User: The target is 4-carboxymuconolactone decarboxylase from Actinomycetes: MKTFSGYEMSTRAAAGREVYARNFGVDAAEVERIMTEHAGAAFTREAYEAAGGPGWQSPALTDRERSIAVISALVALNVTDGRLSTYLALARRTGIDEEGLTALMILLSAYLGQPYTSLAMEAVRRTAGLDVGSSTGSAAN

The starting nanobody, numbered sequentially along its chain, is: QVQLVESGGALVQPGGSLRLSCAASGFLSNVLSMRWYRQAPGKEREWVAGMIVFFGASSYEDSVKGRFTISRDDARNTVYLQMNSLKPEDTAVYYCNVNGYGDYWGQGTQVTVSS

In silico complex, binder last:
């Protein structure tokens, strides 16, 4: 909402918005519009403050470690839609290859059971770096 | 190298319809968003419609909402913009964008709405 002219965004919230912009693959103005439309201004403001805090900002963790943690949490909650796909993309960006993502799902299966992790594994395979026009030709196979 | 190619731009009368296509050639991974922008003469490029992987849903700039529909065909790696009830102010070059930790842009397709 462009009516933020009377509202000063904190440095923490601005940093959080940039985390969402990066993870959504859009610029900060687009994030603002999209988040507000889907979740409302109040929730979006709090989401920015959280993402601007140490969970995403602390140098004690890398984005690779964050992606593993978030993927694990989503799989445990049976969230296998675009939310999972987003953090699988981050994992791949930080260098976790298809063997690594498979190993992660195998690891998780010991704690969560195979029904949940098999749904997540379907998402891993579906989002593997596919040549468009082929669902089975990825280098990960 | 991934390349995006838009097609479908044309001259149409007010009230008409067009379907723009954006086809990607090559290998795409880490896709996070797919979007359409437009740029009218003498104006800055503006966002028109988008699909964000995270939400799995489409969003639209207010002036096109209800008239334009973004969609995709994953099997063909193609993004579409269905444009209905076209108005002279929709006249612009339309650009496709795909982002996956880096932006890919097409070269644009001209849409002209006039009598």

All structures and binding effects here are inferred by computation, not measured.

What happens with I52W and F55Q in the binder's CDR2?

Advisor: This variant comes out far behind in the prediction. Originally, both residues rest against target F24 and I34, and F55 also reaches target M35 and H38. The edited binder cannot be placed reliably. Crowding by tryptophan or loss of the phenyl ring could be responsible. The starting sequence remains the working design.

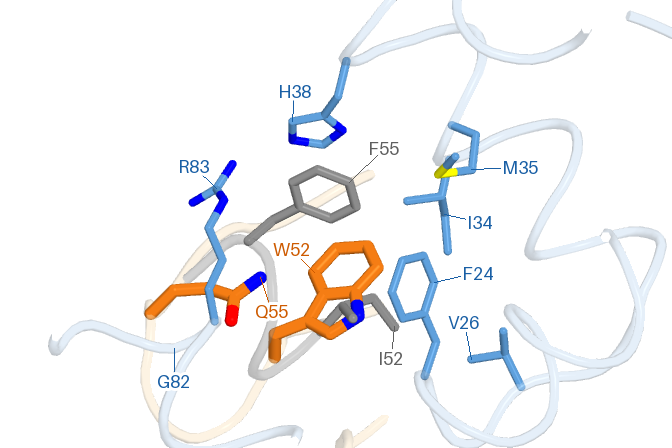
I52W and F55Q are overlaid on the earlier pose near target F24, I34, M35 and H38, with old side chains gray, new ones orange and target residues blue. Throughout, dashed lines are the polar contacts of just the one model drawn; the text follows the consensus of the predictions, so the two can differ.

User: What about L32F in CDR1 with Y101F in CDR3?

Advisor: The pair is expected to reduce affinity and is dropped. Binder F32 gives up target G25 and spreads onto A89, L90 and R93. Binder Y101 covers those three and R22, whereas F101 keeps only R93. The larger residue at 32 may simply take over surface already in use.

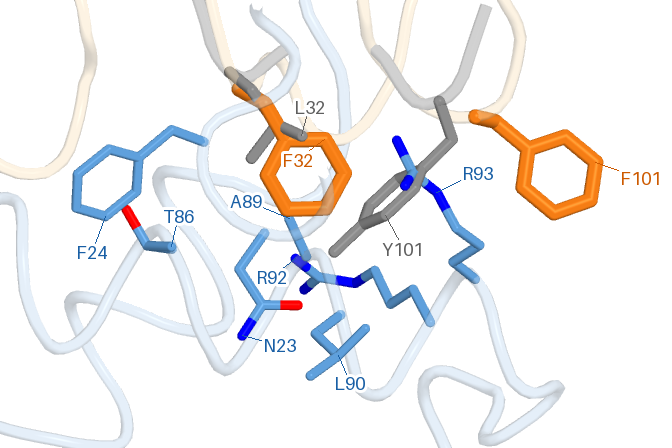
L32F and Y101F appear with target F24, T86, A89, L90 and R93.

User: And V53N in CDR2?

Advisor: Predicted affinity is essentially unchanged, so valine stays. It sits against target G82, while asparagine only grazes G82, S85 and T86, suggesting that this side chain contributes little.

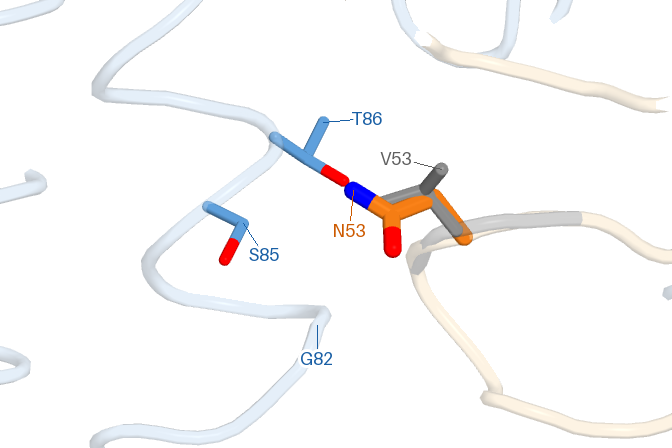
V53N is shown beside target G82, S85 and T86.

User: How does G56E, in the same loop, fare?

Advisor: It comes out ahead in the prediction and joins the working design. Glycine has no lasting contact, but glutamate lies against target D81 and G82 and hydrogen-bonds to the G82 backbone. That apparently outweighs both the nearby negative charge of D81 and the loosening of binder V53 from G82.

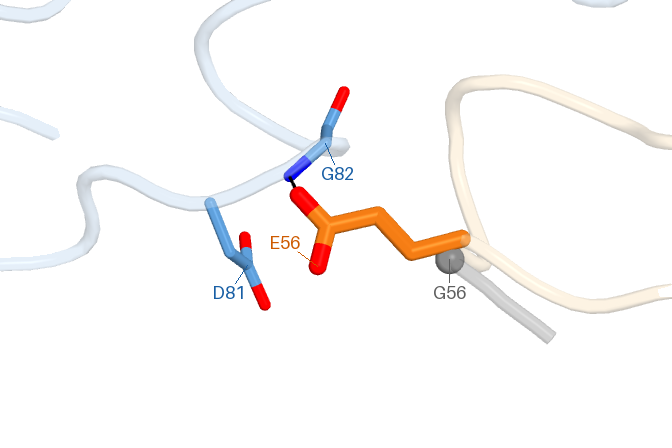
G56E is drawn with target D81 and G82.

User: What do S33G in CDR1 and I52Y do together?

Advisor: They fall behind in the prediction, and neither is kept. Glycine loses serine's hydrogen bond to the target G25 backbone. Tyrosine retains target I34 and hydrogen-bonds to E30, but abandons isoleucine's contacts with F24 and V26. Binder F54 also loses its bond to target T86. The new polar contacts seem insufficient compensation.

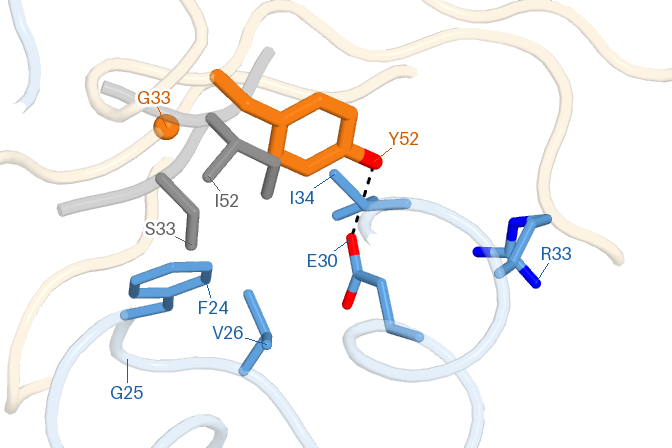
I52Y and S33G appear among target F24, G25, V26, E30 and I34.

User: What about G26L and N30Y in CDR1?

Advisor: This variant is expected to enhance affinity and becomes the working design. Position 26 has no stable target contact before or after. Binder N30 only skims the surface, whereas Y30 nestles among target L88, A89, R92, L101, T127 and A128, with a backbone hydrogen bond to T127. A broad ring plausibly suits this largely nonpolar helical patch. The pose also shifts, drawing binder Y101 off target R22, A89 and L90. This comparison alone cannot separate the two edits.

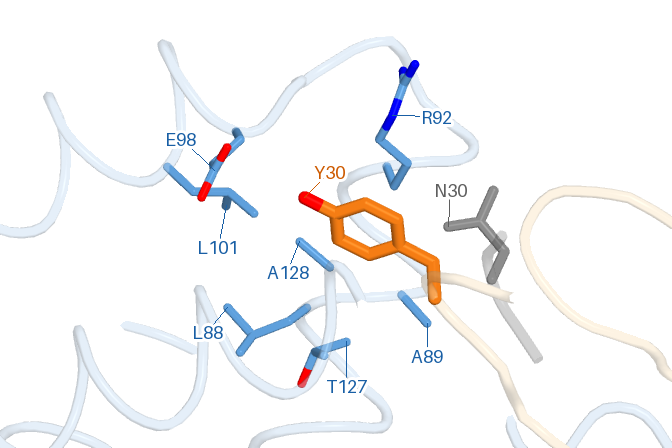
N30Y is shown with target L88, A89, R92, L101, T127 and A128.

User: How about F27Y in CDR1 with I52A?

Advisor: A large loss of affinity is predicted, so both are set aside. Binder F27 leans on target G129 and V132, while tyrosine merely brushes L130 and S134. Alanine loses the contacts of I52 with target F24 and V26, possibly leaving a gap. Binder Y30 also slips off target L88 and A89.

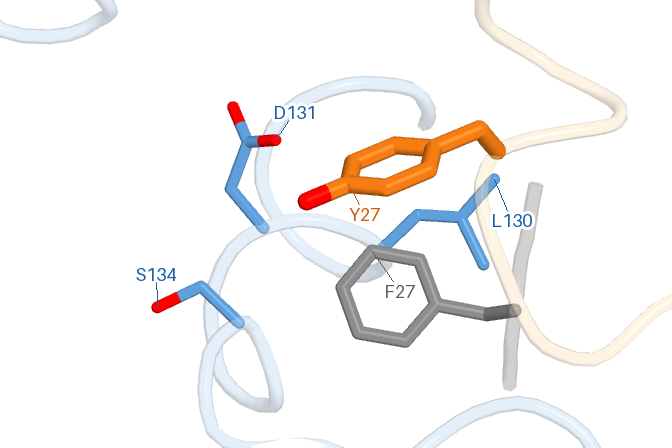
F27Y appears near target L130, D131 and S134, with the old binder overlaid on the new pose.

User: And S29A in CDR1 with S59D in CDR2?

Advisor: They come out behind in the prediction, leaving the working design as it is. Alanine weakens the contact with target A128. Aspartate trades serine's contact with target I34 for a place near E37, where like charges may repel. The binder shifts, and its Y30 loses target L88, A128 and the bond to T127.

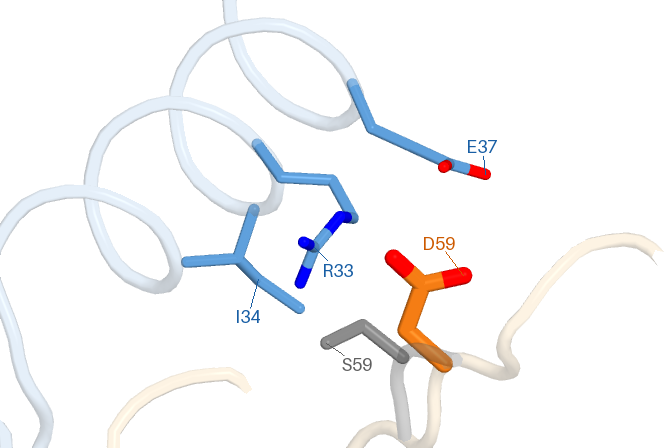
S59D is drawn beside target R33, I34 and E37.

User: What follows from Y30R and Y101W?

Advisor: They are expected to reduce affinity sharply and are not adopted. Tryptophan touches target R92 and R93, just as Y101 does. Arginine, however, keeps only a glancing contact with target A89 from the whole Y30 patch. That points to Y30R as the likelier cause, perhaps because a positive charge fits poorly beside leucines and target R92.

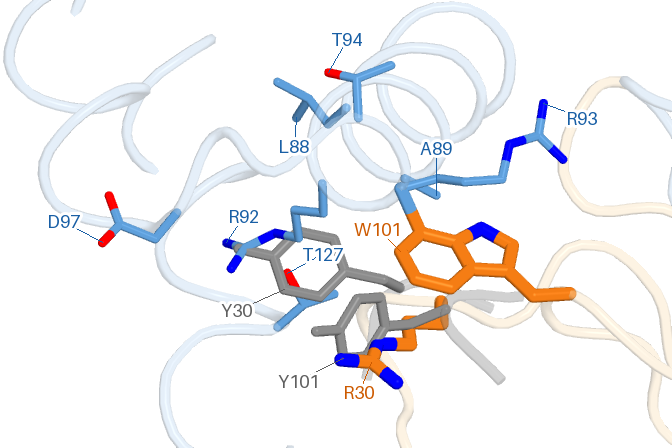
Y30R and Y101W appear with target L88, A89, R92, R93 and T127.

User: What does N99Y in CDR3 do?

Advisor: It lands far behind in the prediction, so asparagine stays. Both side chains touch target G25, which leaves the result unexplained locally. Farther away, binder Y30 loses target L88, A89 and its bond to T127, so the added bulk may disturb how the binder sits.

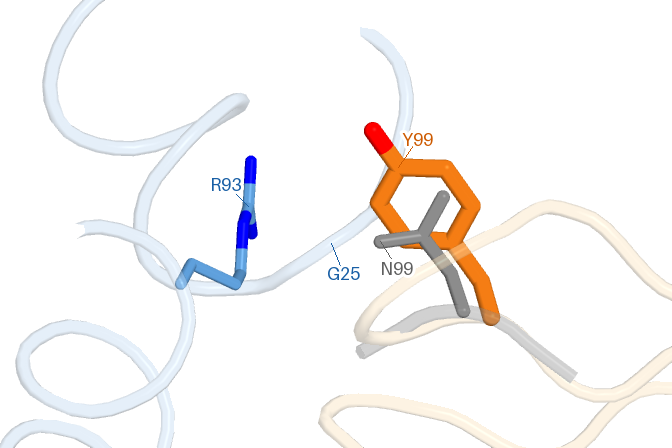
N99Y is shown with target G25 and R93.

User: How do S33I and V53Q compare?

Advisor: Expected affinity drops steeply, and the pair is discarded. Isoleucine touches target V26 but has no hydroxyl to bond with G25. Glutamine settles against target S85, which valine only grazes. The pose moves, and binder Y30 again loses target L88 and the T127 bond. Since V53N is tolerated, S33I is the stronger suspect, though it is not isolated.

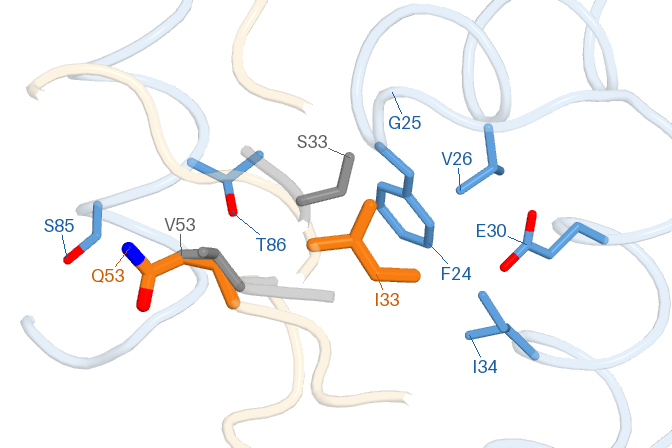
S33I and V53Q are drawn with target G25, V26, S85 and T86.

User: What about I52V with Y101L?

Advisor: This pair comes out ahead in the prediction, and both enter the working design. Valine keeps target F24 and exchanges V26 for I34. Leucine keeps target R92 and lets go of R93. Smaller hydrophobic side chains may seat more comfortably, but the contacts do not clearly explain the gain or assign it to either edit.

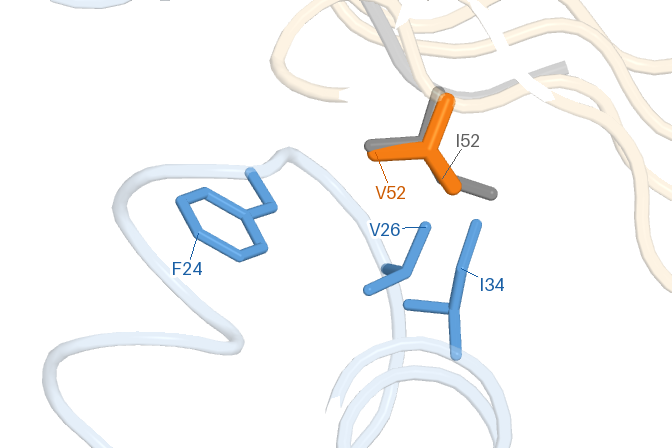
I52V appears beside target F24, V26 and I34.

User: And F55D alone?

Advisor: It is expected to reduce affinity greatly, so F55 is retained. The ring lies among target F24, I34, M35 and H38, and with aspartate no dependable binding arrangement emerges. As with the variant containing F55Q, a polar side chain appears unable to replace the ring in this mostly hydrophobic site.

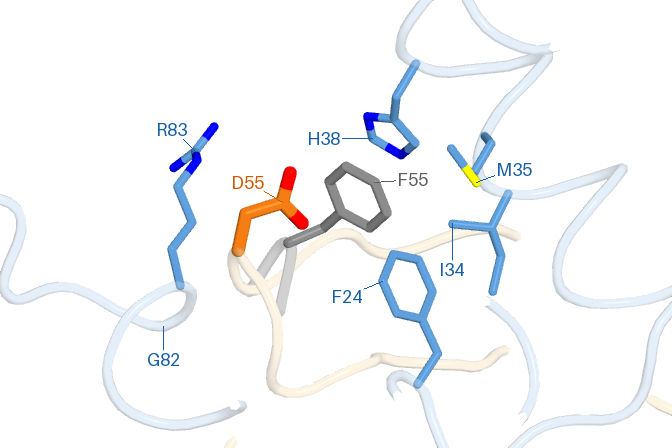
F55D is shown with target F24, I34, M35 and H38.

User: What is the effect of Y30S?

Advisor: Serine comes out behind in the prediction, and tyrosine stays. The backbone bond to target T127 survives, but the ring's packing disappears, along with the hydrogen bond Y30 makes to target E98 in the working design. This single edit indicates that the side chain itself matters.

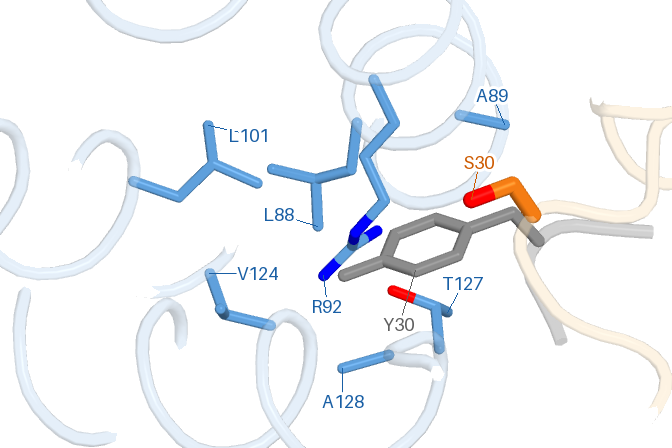
Y30S is drawn among target L88, A89, R92, L101, T127 and A128.

User: How about F54Y in CDR2 with G100A in CDR3?

Advisor: The prediction is about level, and neither is carried forward. Either ring at 54 contacts target F24, R83, T86 and Y87, and the tyrosine variant adds a backbone bond to R83. Alanine loses glycine's faint contact with target R93. New hydrogen bonds elsewhere bring no evident net benefit.

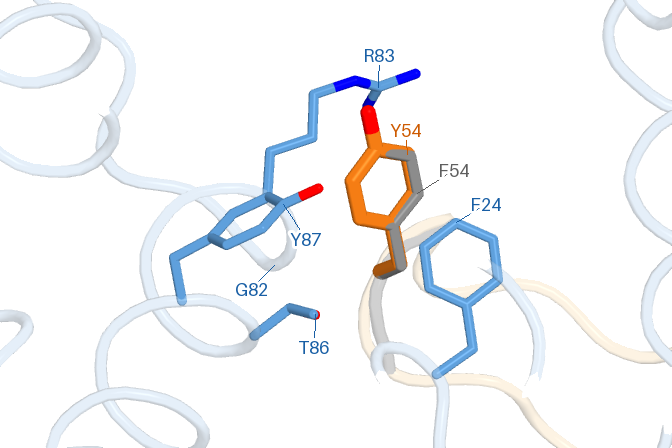
F54Y appears with target F24, R83, T86 and Y87.

User: And L26G with F54Y?

Advisor: Expected affinity stays about the same, as the working design does. Y54 preserves the ring's contacts and the backbone bond to target T86. Binder L26 only brushes target S138, and glycine has no lasting contact. Undoing G26L at no apparent cost suggests that N30Y supplies their joint gain.

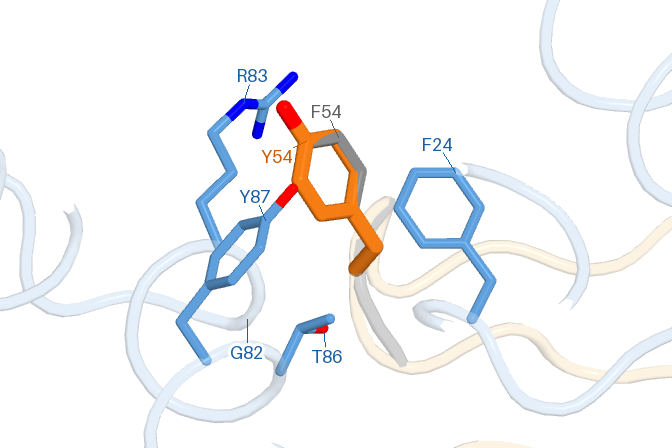
F54Y is shown near target F24, G82, R83, T86 and Y87.

User: Which design is best overall, and what does this target want?

Advisor: The design carrying G26L, N30Y, I52V, G56E and Y101L comes out far ahead of the start in the prediction, with a confidently modelled interface: QVQLVESGGALVQPGGSLRLSCAASLFLSYVLSMRWYRQAPGKEREWVAGMVVFFEASSYEDSVKGRFTISRDDARNTVYLQMNSLKPEDTAVYYCNVNGLGDYWGQGTQVTVSS

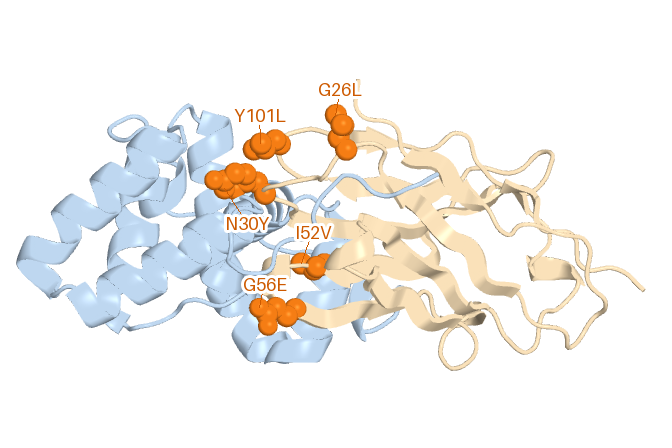
The whole complex shows the target in pale blue, the binder in pale orange and the side chains that differ from the start as orange spheres.

The predictions favor an interface carried by aromatic side chains in CDR1 and CDR2. Binder Y30 covers the target patch around L88, A89 and L101, and binder F55 covers target F24, I34, M35 and H38. At binder 54, either phenylalanine or tyrosine suits the surface around target R83 and Y87.

Around these rings, they favor binder E56 for its bond to the target G82 backbone. Evidence from paired edits also supports serine at 33 for its bond to target G25, a compact branched hydrophobic residue at 52, and leucine at 101.

They argue against polar replacements for binder F55, serine or arginine at 30, and a bulky ring at 99. Less certainly, they disfavor alanine or aromatics at 52 and a negative charge at 59, near target E37. Edits elsewhere that unseat binder Y30 also repeatedly fall behind in the prediction.